# Designing a nanobody against the GIY-YIG domain of protein 019R

How does a binder grip a surface where acidic side chains lie beside oily ones? Covering a nonpolar group frees water, but covering a carboxylate is costly unless new hydrogen bonds replace that water. This is the problem posed by our site on the GIY-YIG domain of uncharacterized protein 019R from Invertebrate iridescent virus 6. All structures and binding outcomes here are computer predictions, not measurements.

Target sequence: KIGYIYAIENNLNDEVYIGSTLRTIEERFSEHKASARRRPTCTFHKFMSLHGIEHFKIIELKKIEVNSFFELQALEESYIRDYGSLNTI

Starting nanobody: EVQLVESGGGLVQAGGSLRLSCAASGFIIYRYNTYWYRQAPGKEREWVAAIKFTGTINYADSVKGRFTISRDNSKNTVYLQMNSLKPEDTAVYYCNVRRTGPGGLKVEYWGQGTQVTVSS

Structure prediction before any mutation:
């Protein structure tokens, strides 16, 4: 399986959300934007909603072949520990 | 020990070029967002260009098409190539490196600045 680690950054500050997906990062970004518009329940989606969704973009950090979604999540966690300022709330 | 050292400033005729360097020691520069700022005498410091850890690059409108920011990871250095220089580009240029990490912890470093003087 091909998985992706991505960053969602913005043009307002240095805050970053780290995530992963087995789909395209564009599909995943559309889901994040829809959640921020419709039902911002987590810290990241509230942050997107508060500051304006148009200020955010998604960037691929890593493309990797994995045997399971669990392997992808483990890699994501290491990226979150390094960069994920919006993942910790 | 953490250091940021700018270099490459100097005196240049209008229309000329200079290449500024921001060399980091004590940390890995490409794991941070790097910004160039400039400050002319009697003016507020203004943002010029940025390269983020993701590779995203942005420029202020006043320098688009003339300045290029780049990064050489093997030398742990960020560059600002300045072409078609104008007298209004005269300023002290500062390298700024920062990141907001997990828990909202901010890390920020500034260089000492390098003078750029553009004569007409």
């Amino acid at each position: 399986k091909i998985g992706y680690i991505y960053a969602i950054e913005n043009n307002l500050n240095d805050e970053v959300y780290i995530g992963s997906t087995l789909r395209t990062i564009e599909e995943r970004f559309s889901e994040h934007k829809a959640s921020a518009r419709r039902r911002p329940t987590c810290t990241f989606h509230k942050f997107m909603s508060l500051h304006g969704i148009e200020h955010f973009k998604i960037i691929e950090l890593k493309k990797i072949e994995v045997n399971s979604f669990f392997e992808l999540q483990a890699l994501e966690e290491s990226y979150i520990r390094d960069y994920g300022s919006l993942n910790t709330i | 020990e953490v250091q940021l050292v700018e270099s490459g400033g100097g005196l240049v005729q209008a229309g000329g070029s200079l290449r500024l360097s921001c060399a980091a020691s004590g940390f890995i520069i490409y794991r941070y967002n790097t910004y160039w700022y400039r400050q002319a005498p009697g003016k507020e410091r203004e943002w010029v260009a940025a390269i983020k850890f993701t590779g995203t690059i942005n420029y202020a409108d006043s320098v688009k098409g003339r300045f290029t920011i780049s990064r050489d990871n093997s030398k742990n250095t960020v560059y600002l190539q300045m072409n078609s220089l104008k007298p209004e580009d005269t300023a002290v240029y500062y390298c700024n490196v920062r990141r907001t990490g997990p828990g909202g912890l901010k890390v920020e470093y500034w260089g000492q600045g390098t003078q750029v003087t553009v004569s007409s």

Numbering runs sequentially along each chain and follows no antibody scheme. The target offers Glu9, Asn10, Ile59 and Leu61 on strands, Asp14, Glu15 and Val16 on a loop, and a helix ending in Ile80, Arg81, Asp82 and Tyr83, followed by another loop. The nanobody meets these with its three binding loops, CDR1 to CDR3. Each replacement is made in the nanobody and compared with the running best, initially the starting design.

1. Thr54Asn replaces a CDR2 threonine that hydrogen-bonds to target Glu9 and packs against both Glu9 and Ile59. The variant is predicted to bind far worse, and no reliable bound structure emerges. Asparagine can donate hydrogen bonds, but it probably cannot reproduce threonine's compact pairing of a hydroxyl for the acid and a methyl for nonpolar packing.

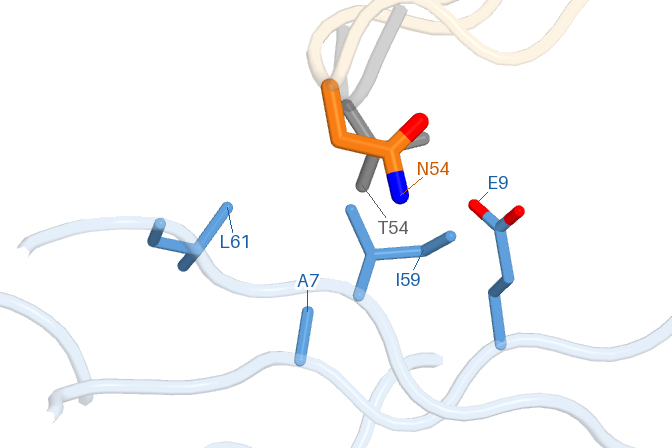
Thr54Asn laid onto the earlier pose near target Glu9 and Ile59, with the old side chain gray, the new one orange and target residues blue. Here and below, any dashes link polar atoms that lie close in one sampled model; a bond that most other predictions lack is treated as absent in the text.

2. Tyr35Pro changes a CDR1 tyrosine that hydrogen-bonds to target Asp14. Predicted affinity is much lower, and the model cannot place the nanobody with confidence. Proline has no hydroxyl to offer the carboxylate and may also distort the nanobody's backbone, so the loss cannot be assigned to the hydrogen bond alone.

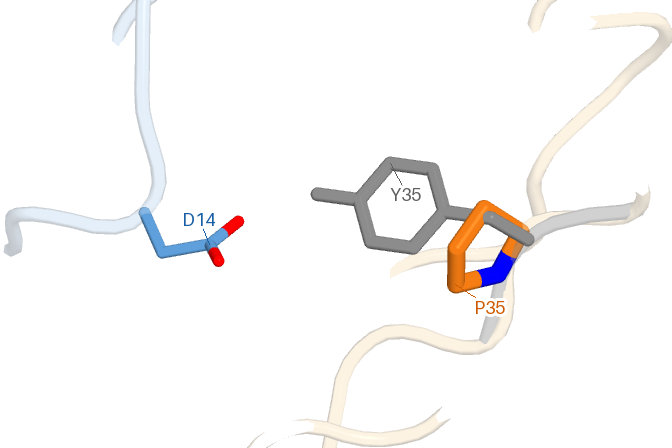
Tyr35Pro laid onto the earlier pose, with target Asp14.

3. Phe53Leu exchanges the CDR2 ring that rests on target Val16 and Tyr83 for a branched aliphatic group. The modelled interaction gets much weaker. Leucine keeps the Tyr83 contact but loses Val16. Elsewhere, binder Arg31 settles against Tyr83 and Arg99 hydrogen-bonds to the backbone of target Asp82, without making up the loss. Spanning this patch probably takes a broader side chain.

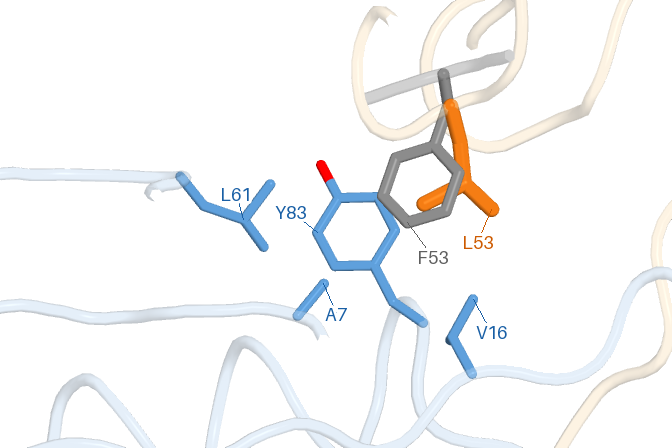
Phe53Leu with target Val16, Leu61 and Tyr83.

4. Phe53Ile puts isoleucine in place of the same ring on target Val16 and Tyr83. This is a far poorer predicted binder, with no dependable docking arrangement. Isoleucine is as oily as leucine and likewise lacks a flat aromatic face, which suggests that shape matters here as well as hydrophobicity.

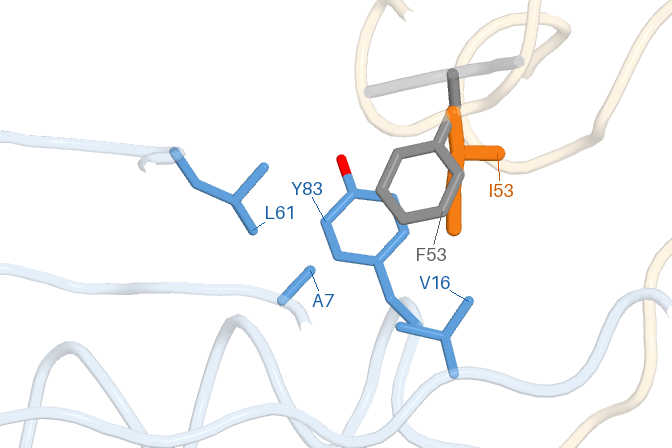
Phe53Ile with target Val16, Leu61 and Tyr83.

5. Arg31Lys replaces a CDR1 arginine that only grazes target Tyr83. The variant is predicted to bind better and becomes the running best. Lys31 hydrogen-bonds to Tyr83 through its own backbone. Since the side chain does not make that bond, the slimmer lysine may help by letting the loop settle closer while keeping its positive charge.

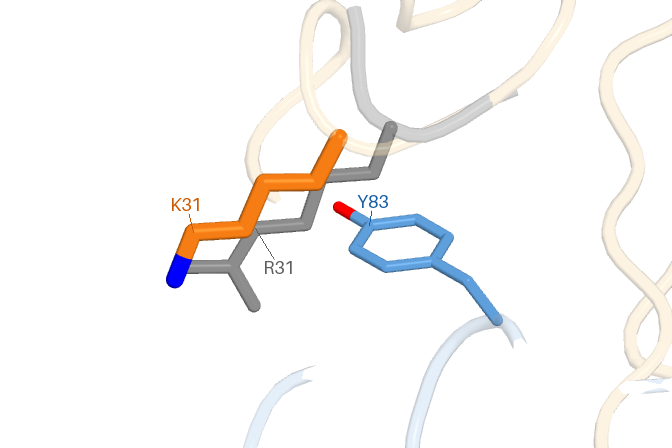
Arg31Lys beside target Tyr83.

6. Thr54Arg installs a long, positive side chain where threonine hydrogen-bonds to target Glu9 and leans on Ile59. Predicted affinity falls sharply, and the bound position becomes uncertain. Arginine could in principle pair with Glu9, but it probably overshoots a space suited to threonine. Opposite charges help only if the geometry lets them meet.

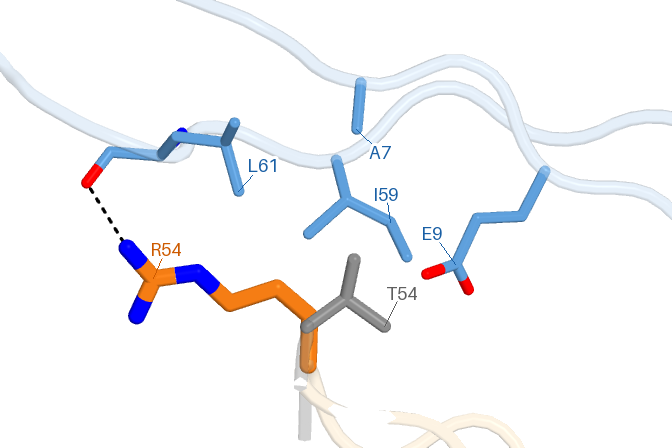
Thr54Arg with target Glu9, Ile59 and Leu61.

7. Thr100Ser removes a methyl group from a CDR3 residue that packs on target Ser85. The modelled interaction gets stronger, and the replacement joins Lys31 in the running best. Ser100 now lies against target Asp14. Binder Asn33 regains a hydrogen bond to Asp14 that it had in the starting design, and Lys106 forms a salt bridge with target Glu15. The Lys31 backbone bond disappears, as does binder Pro102's contact with target Ile80. The gain may come from CDR3 shifting toward the acidic loop.

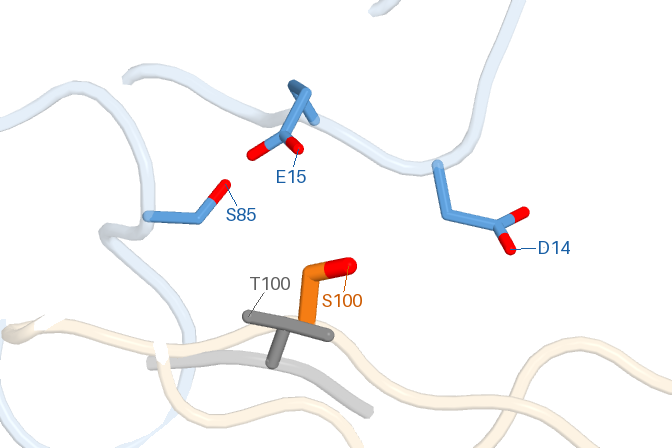
Thr100Ser with target Asp14, Glu15 and Ser85.

8. Asn33Asp turns the CDR1 amide that hydrogen-bonds to target Asp14 into a carboxylate of nearly the same shape. Predicted affinity is lower. Two negative charges now sit close together, and binder Ser100 leaves Asp14, although Pro102 returns to target Ile80. With size barely altered, repulsion and the missing hydrogen-bond donor are the likely causes.

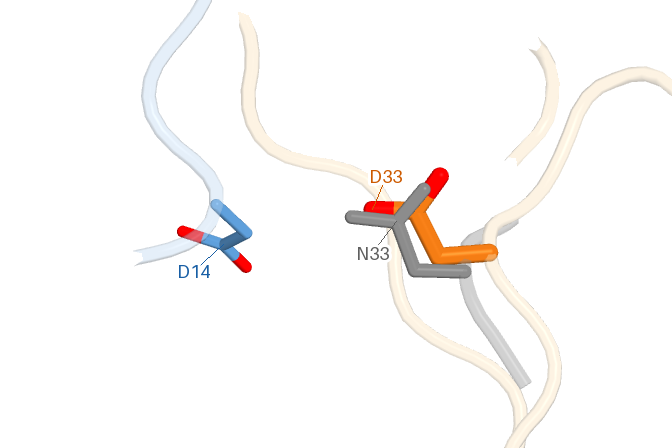
Asn33Asp beside target Asp14.

9. Gly101Pro stiffens CDR3 at a glycine that brushes target Tyr83, Gly84 and Ser85. The result is a poorer predicted binder. Proline makes only glancing contact with target Arg81, Asp82 and Ser85. Binder Lys31 gains packing on Tyr83 and Pro102 on Ile80, but Ser100 comes off Asp14. The ring may restrict the backbone to a less suitable shape.

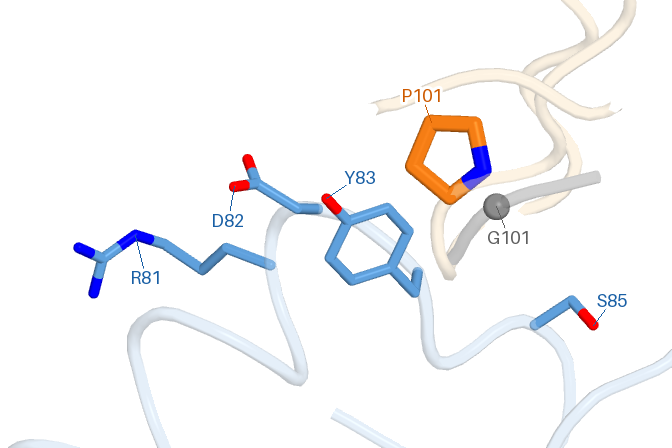
Gly101Pro with target Arg81, Asp82, Tyr83 and Ser85.

10. Arg99His shortens a CDR3 residue that, in the running best, scarcely reaches target Asp82. The variant is predicted to bind worse. Yet histidine makes more direct contact, hydrogen-bonding to the Asp82 backbone and packing on target Tyr83. Meanwhile, binder Ser100 and Lys106 lose their contacts with target Asp14 and Glu15. A shifted loop, or the loss of positive charge near an acidic surface, may outweigh the local gain.

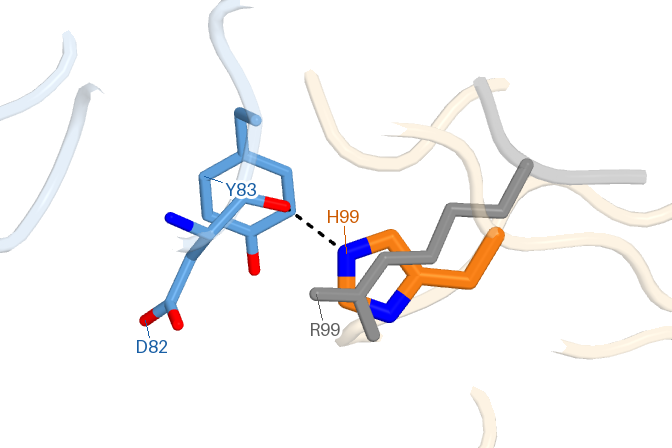
Arg99His with target Asp82 and Tyr83.

11. Ser100Val puts a branched, nonpolar group in place of the serine lying against target Asp14. Predicted affinity is about the same, and serine stays. Valine packs on target Ser85, as threonine did, and the Lys31 backbone bond to Tyr83 returns. Binder Pro102 loses target Ile89, and Lys106 loses Glu15. These gains and losses may cancel, though the contacts do not explain why valine matches serine when the similarly shaped threonine fell short.

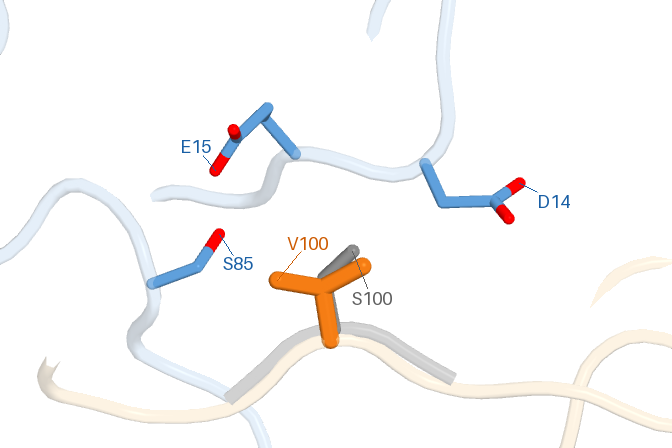
Ser100Val with target Asp14, Glu15 and Ser85.

12. Arg98Gln neutralizes the CDR3 residue that forms a salt bridge with target Asp14. The modelled interaction gets weaker. Glutamine finds no lasting partner, binder Asn33 and Ser100 lose Asp14, and Lys52 loses its bond to target Asn10. New contacts from Lys31, Arg99 and Pro102 along the target helix do not compensate. The salt bridge seems to help hold its neighbours in place.

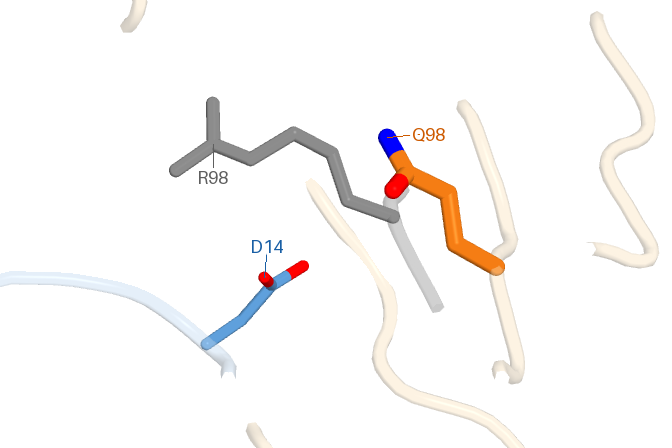
Arg98Gln beside target Asp14.

13. Lys52Gln replaces the CDR2 lysine that hydrogen-bonds to the backbone of target Asn10. Predicted affinity is far lower. Glutamine only skims target Glu9 and Asn10, and binder Asn33 and Tyr35 both lose their bonds to Asp14. Ser100 trades packing on Asp14 for a hydrogen bond, and Pro102 picks up target Ile80. Lysine's reach and charge probably help align the nanobody with the whole acidic stretch.

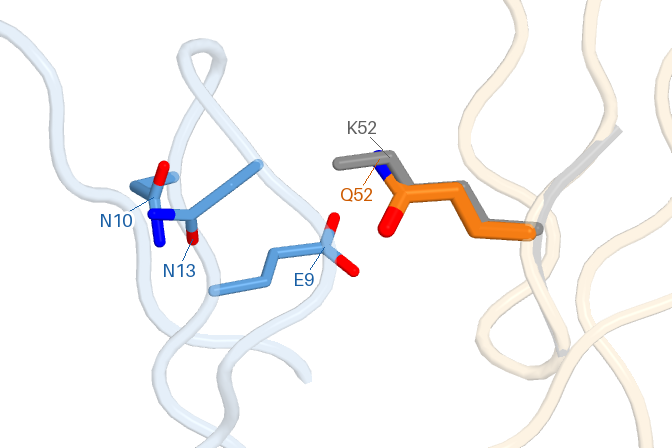
Lys52Gln with target Glu9, Asn10 and Asn13.

14. Gly101Leu adds a sizeable nonpolar side chain where glycine lightly touches target Tyr83, Gly84 and Ser85. This is a better predicted binder, and it becomes the running best. Leucine itself only brushes the helix end and Ser85, but binder Lys31 gains a salt bridge with target Asp82 and packs on Tyr83. The benefit may therefore be indirect. Unlike proline, leucine keeps its backbone NH and leaves Ser100 against Asp14.

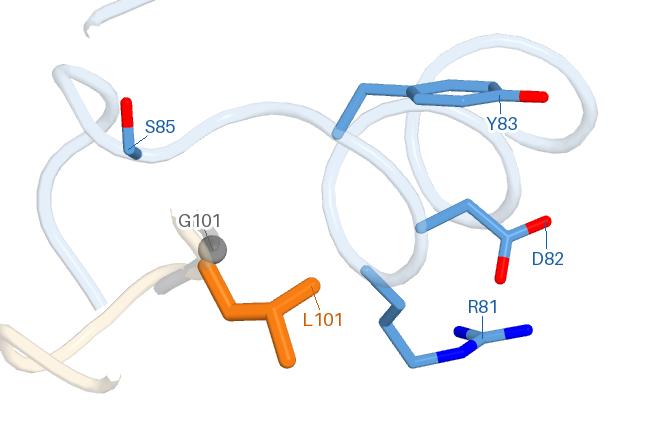
Gly101Leu with target Arg81, Asp82, Tyr83 and Ser85.

15. Phe53Arg puts a charged side chain in place of the ring that now covers target Val16, Leu61 and Tyr83. The variant is predicted to bind much worse, and no convincing complex forms in the model. Arginine is large, but burying its charge against nonpolar groups is probably costly. Together with leucine and isoleucine, it points to a preference for a broad, uncharged ring.

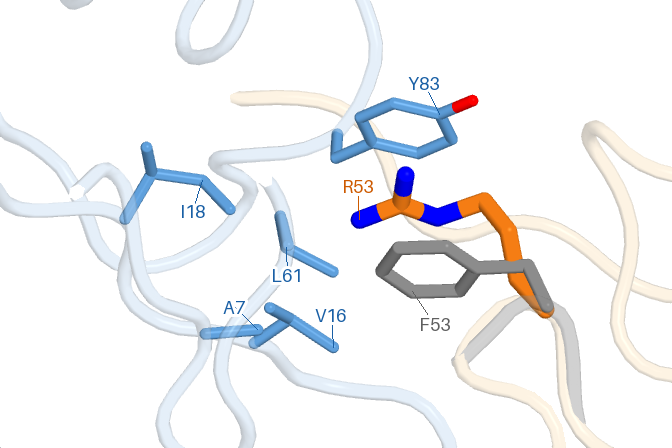
Phe53Arg laid onto the earlier pose, with target Val16, Leu61 and Tyr83.

16. Thr54Arg comes up again, now alongside Ser100 and Leu101, with threonine still engaging target Glu9 and Ile59. The modelled interaction gets far weaker, again with no trustworthy placement. The changes in CDR3 do not rescue it, consistent with a local problem of fit in CDR2.

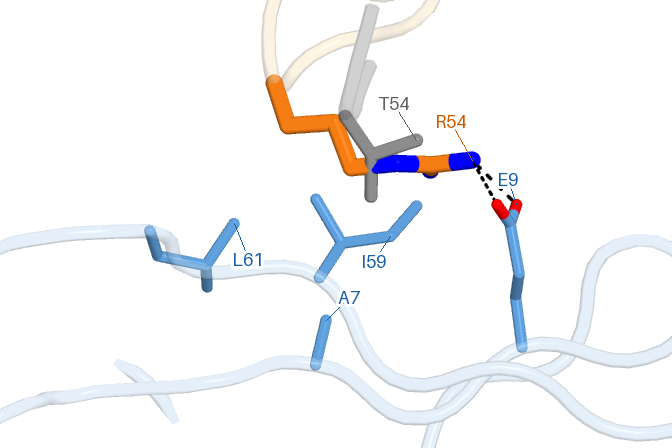
Thr54Arg with target Ala7, Glu9, Ile59 and Leu61.

17. Arg98Glu reverses the charge of the residue salt-bridged to target Asp14. Predicted affinity is much lower. Glutamate sits close to the like-charged Asp14, binder Asn33 and Ser100 lose that residue, and Lys52 loses target Asn10. Glutamine gave up those same contacts with a smaller setback, so repulsion probably adds to the cost of the missing salt bridge.

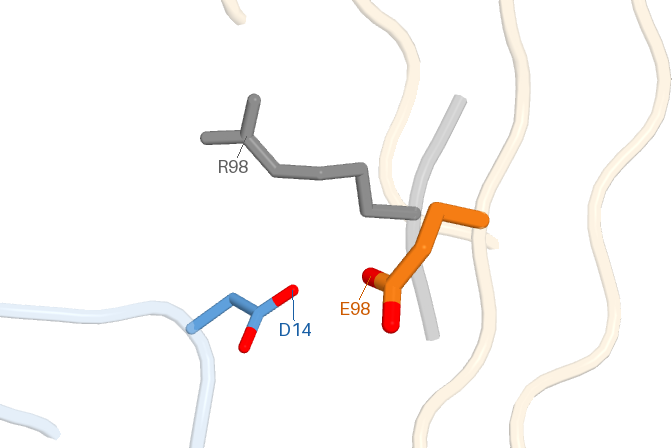
Arg98Glu beside target Asp14.

The best design overall is variant 14, carrying Arg31Lys + Thr100Ser + Gly101Leu. It is predicted to bind far better than the starting nanobody, and its interface is modelled with confidence.

Final nanobody: EVQLVESGGGLVQAGGSLRLSCAASGFIIYKYNTYWYRQAPGKEREWVAAIKFTGTINYADSVKGRFTISRDNSKNTVYLQMNSLKPEDTAVYYCNVRRSLPGGLKVEYWGQGTQVTVSS

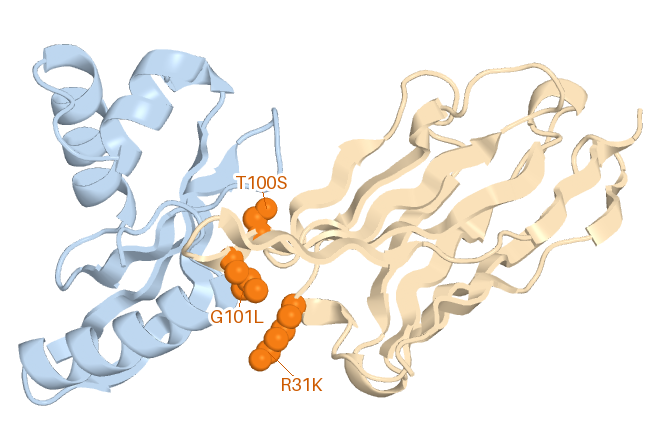
The final complex, with the target pale blue, the binder pale orange and side chains that differ from the start shown as orange spheres.

So what does this target want? The predictions favor hydrogen-bond donors and positive charge around its acidic stretch. Binder Asn33, Tyr35 and Arg98 surround target Asp14, while Lys52 reaches the Asn10 backbone. Target Glu9 is met by the short hydroxyl side chains of binder Thr54 and Thr56, although Thr56 was never varied. Next to this polar network, the predictions favor phenylalanine at position 53 to cover target Val16, Leu61 and Tyr83.

The gains in predicted affinity come from positions that began with lighter contacts. Lysine is favored at 31, serine or valine at 100, and leucine at 101. In the final model, binder Lys31 and Arg99 pair with target Asp82, Lys106 pairs with Glu15, and Pro102 packs on Arg81, Gly84 and Ile89.

The predictions argue against acidic residues facing Asp14, against giving up the positive side chains at 52, 98 or 99, and against proline at 35 or 101. They also disfavor leucine, isoleucine or arginine at 53, and asparagine or arginine at 54. A new local contact appears to be worth little if it disturbs the network around target Asp14.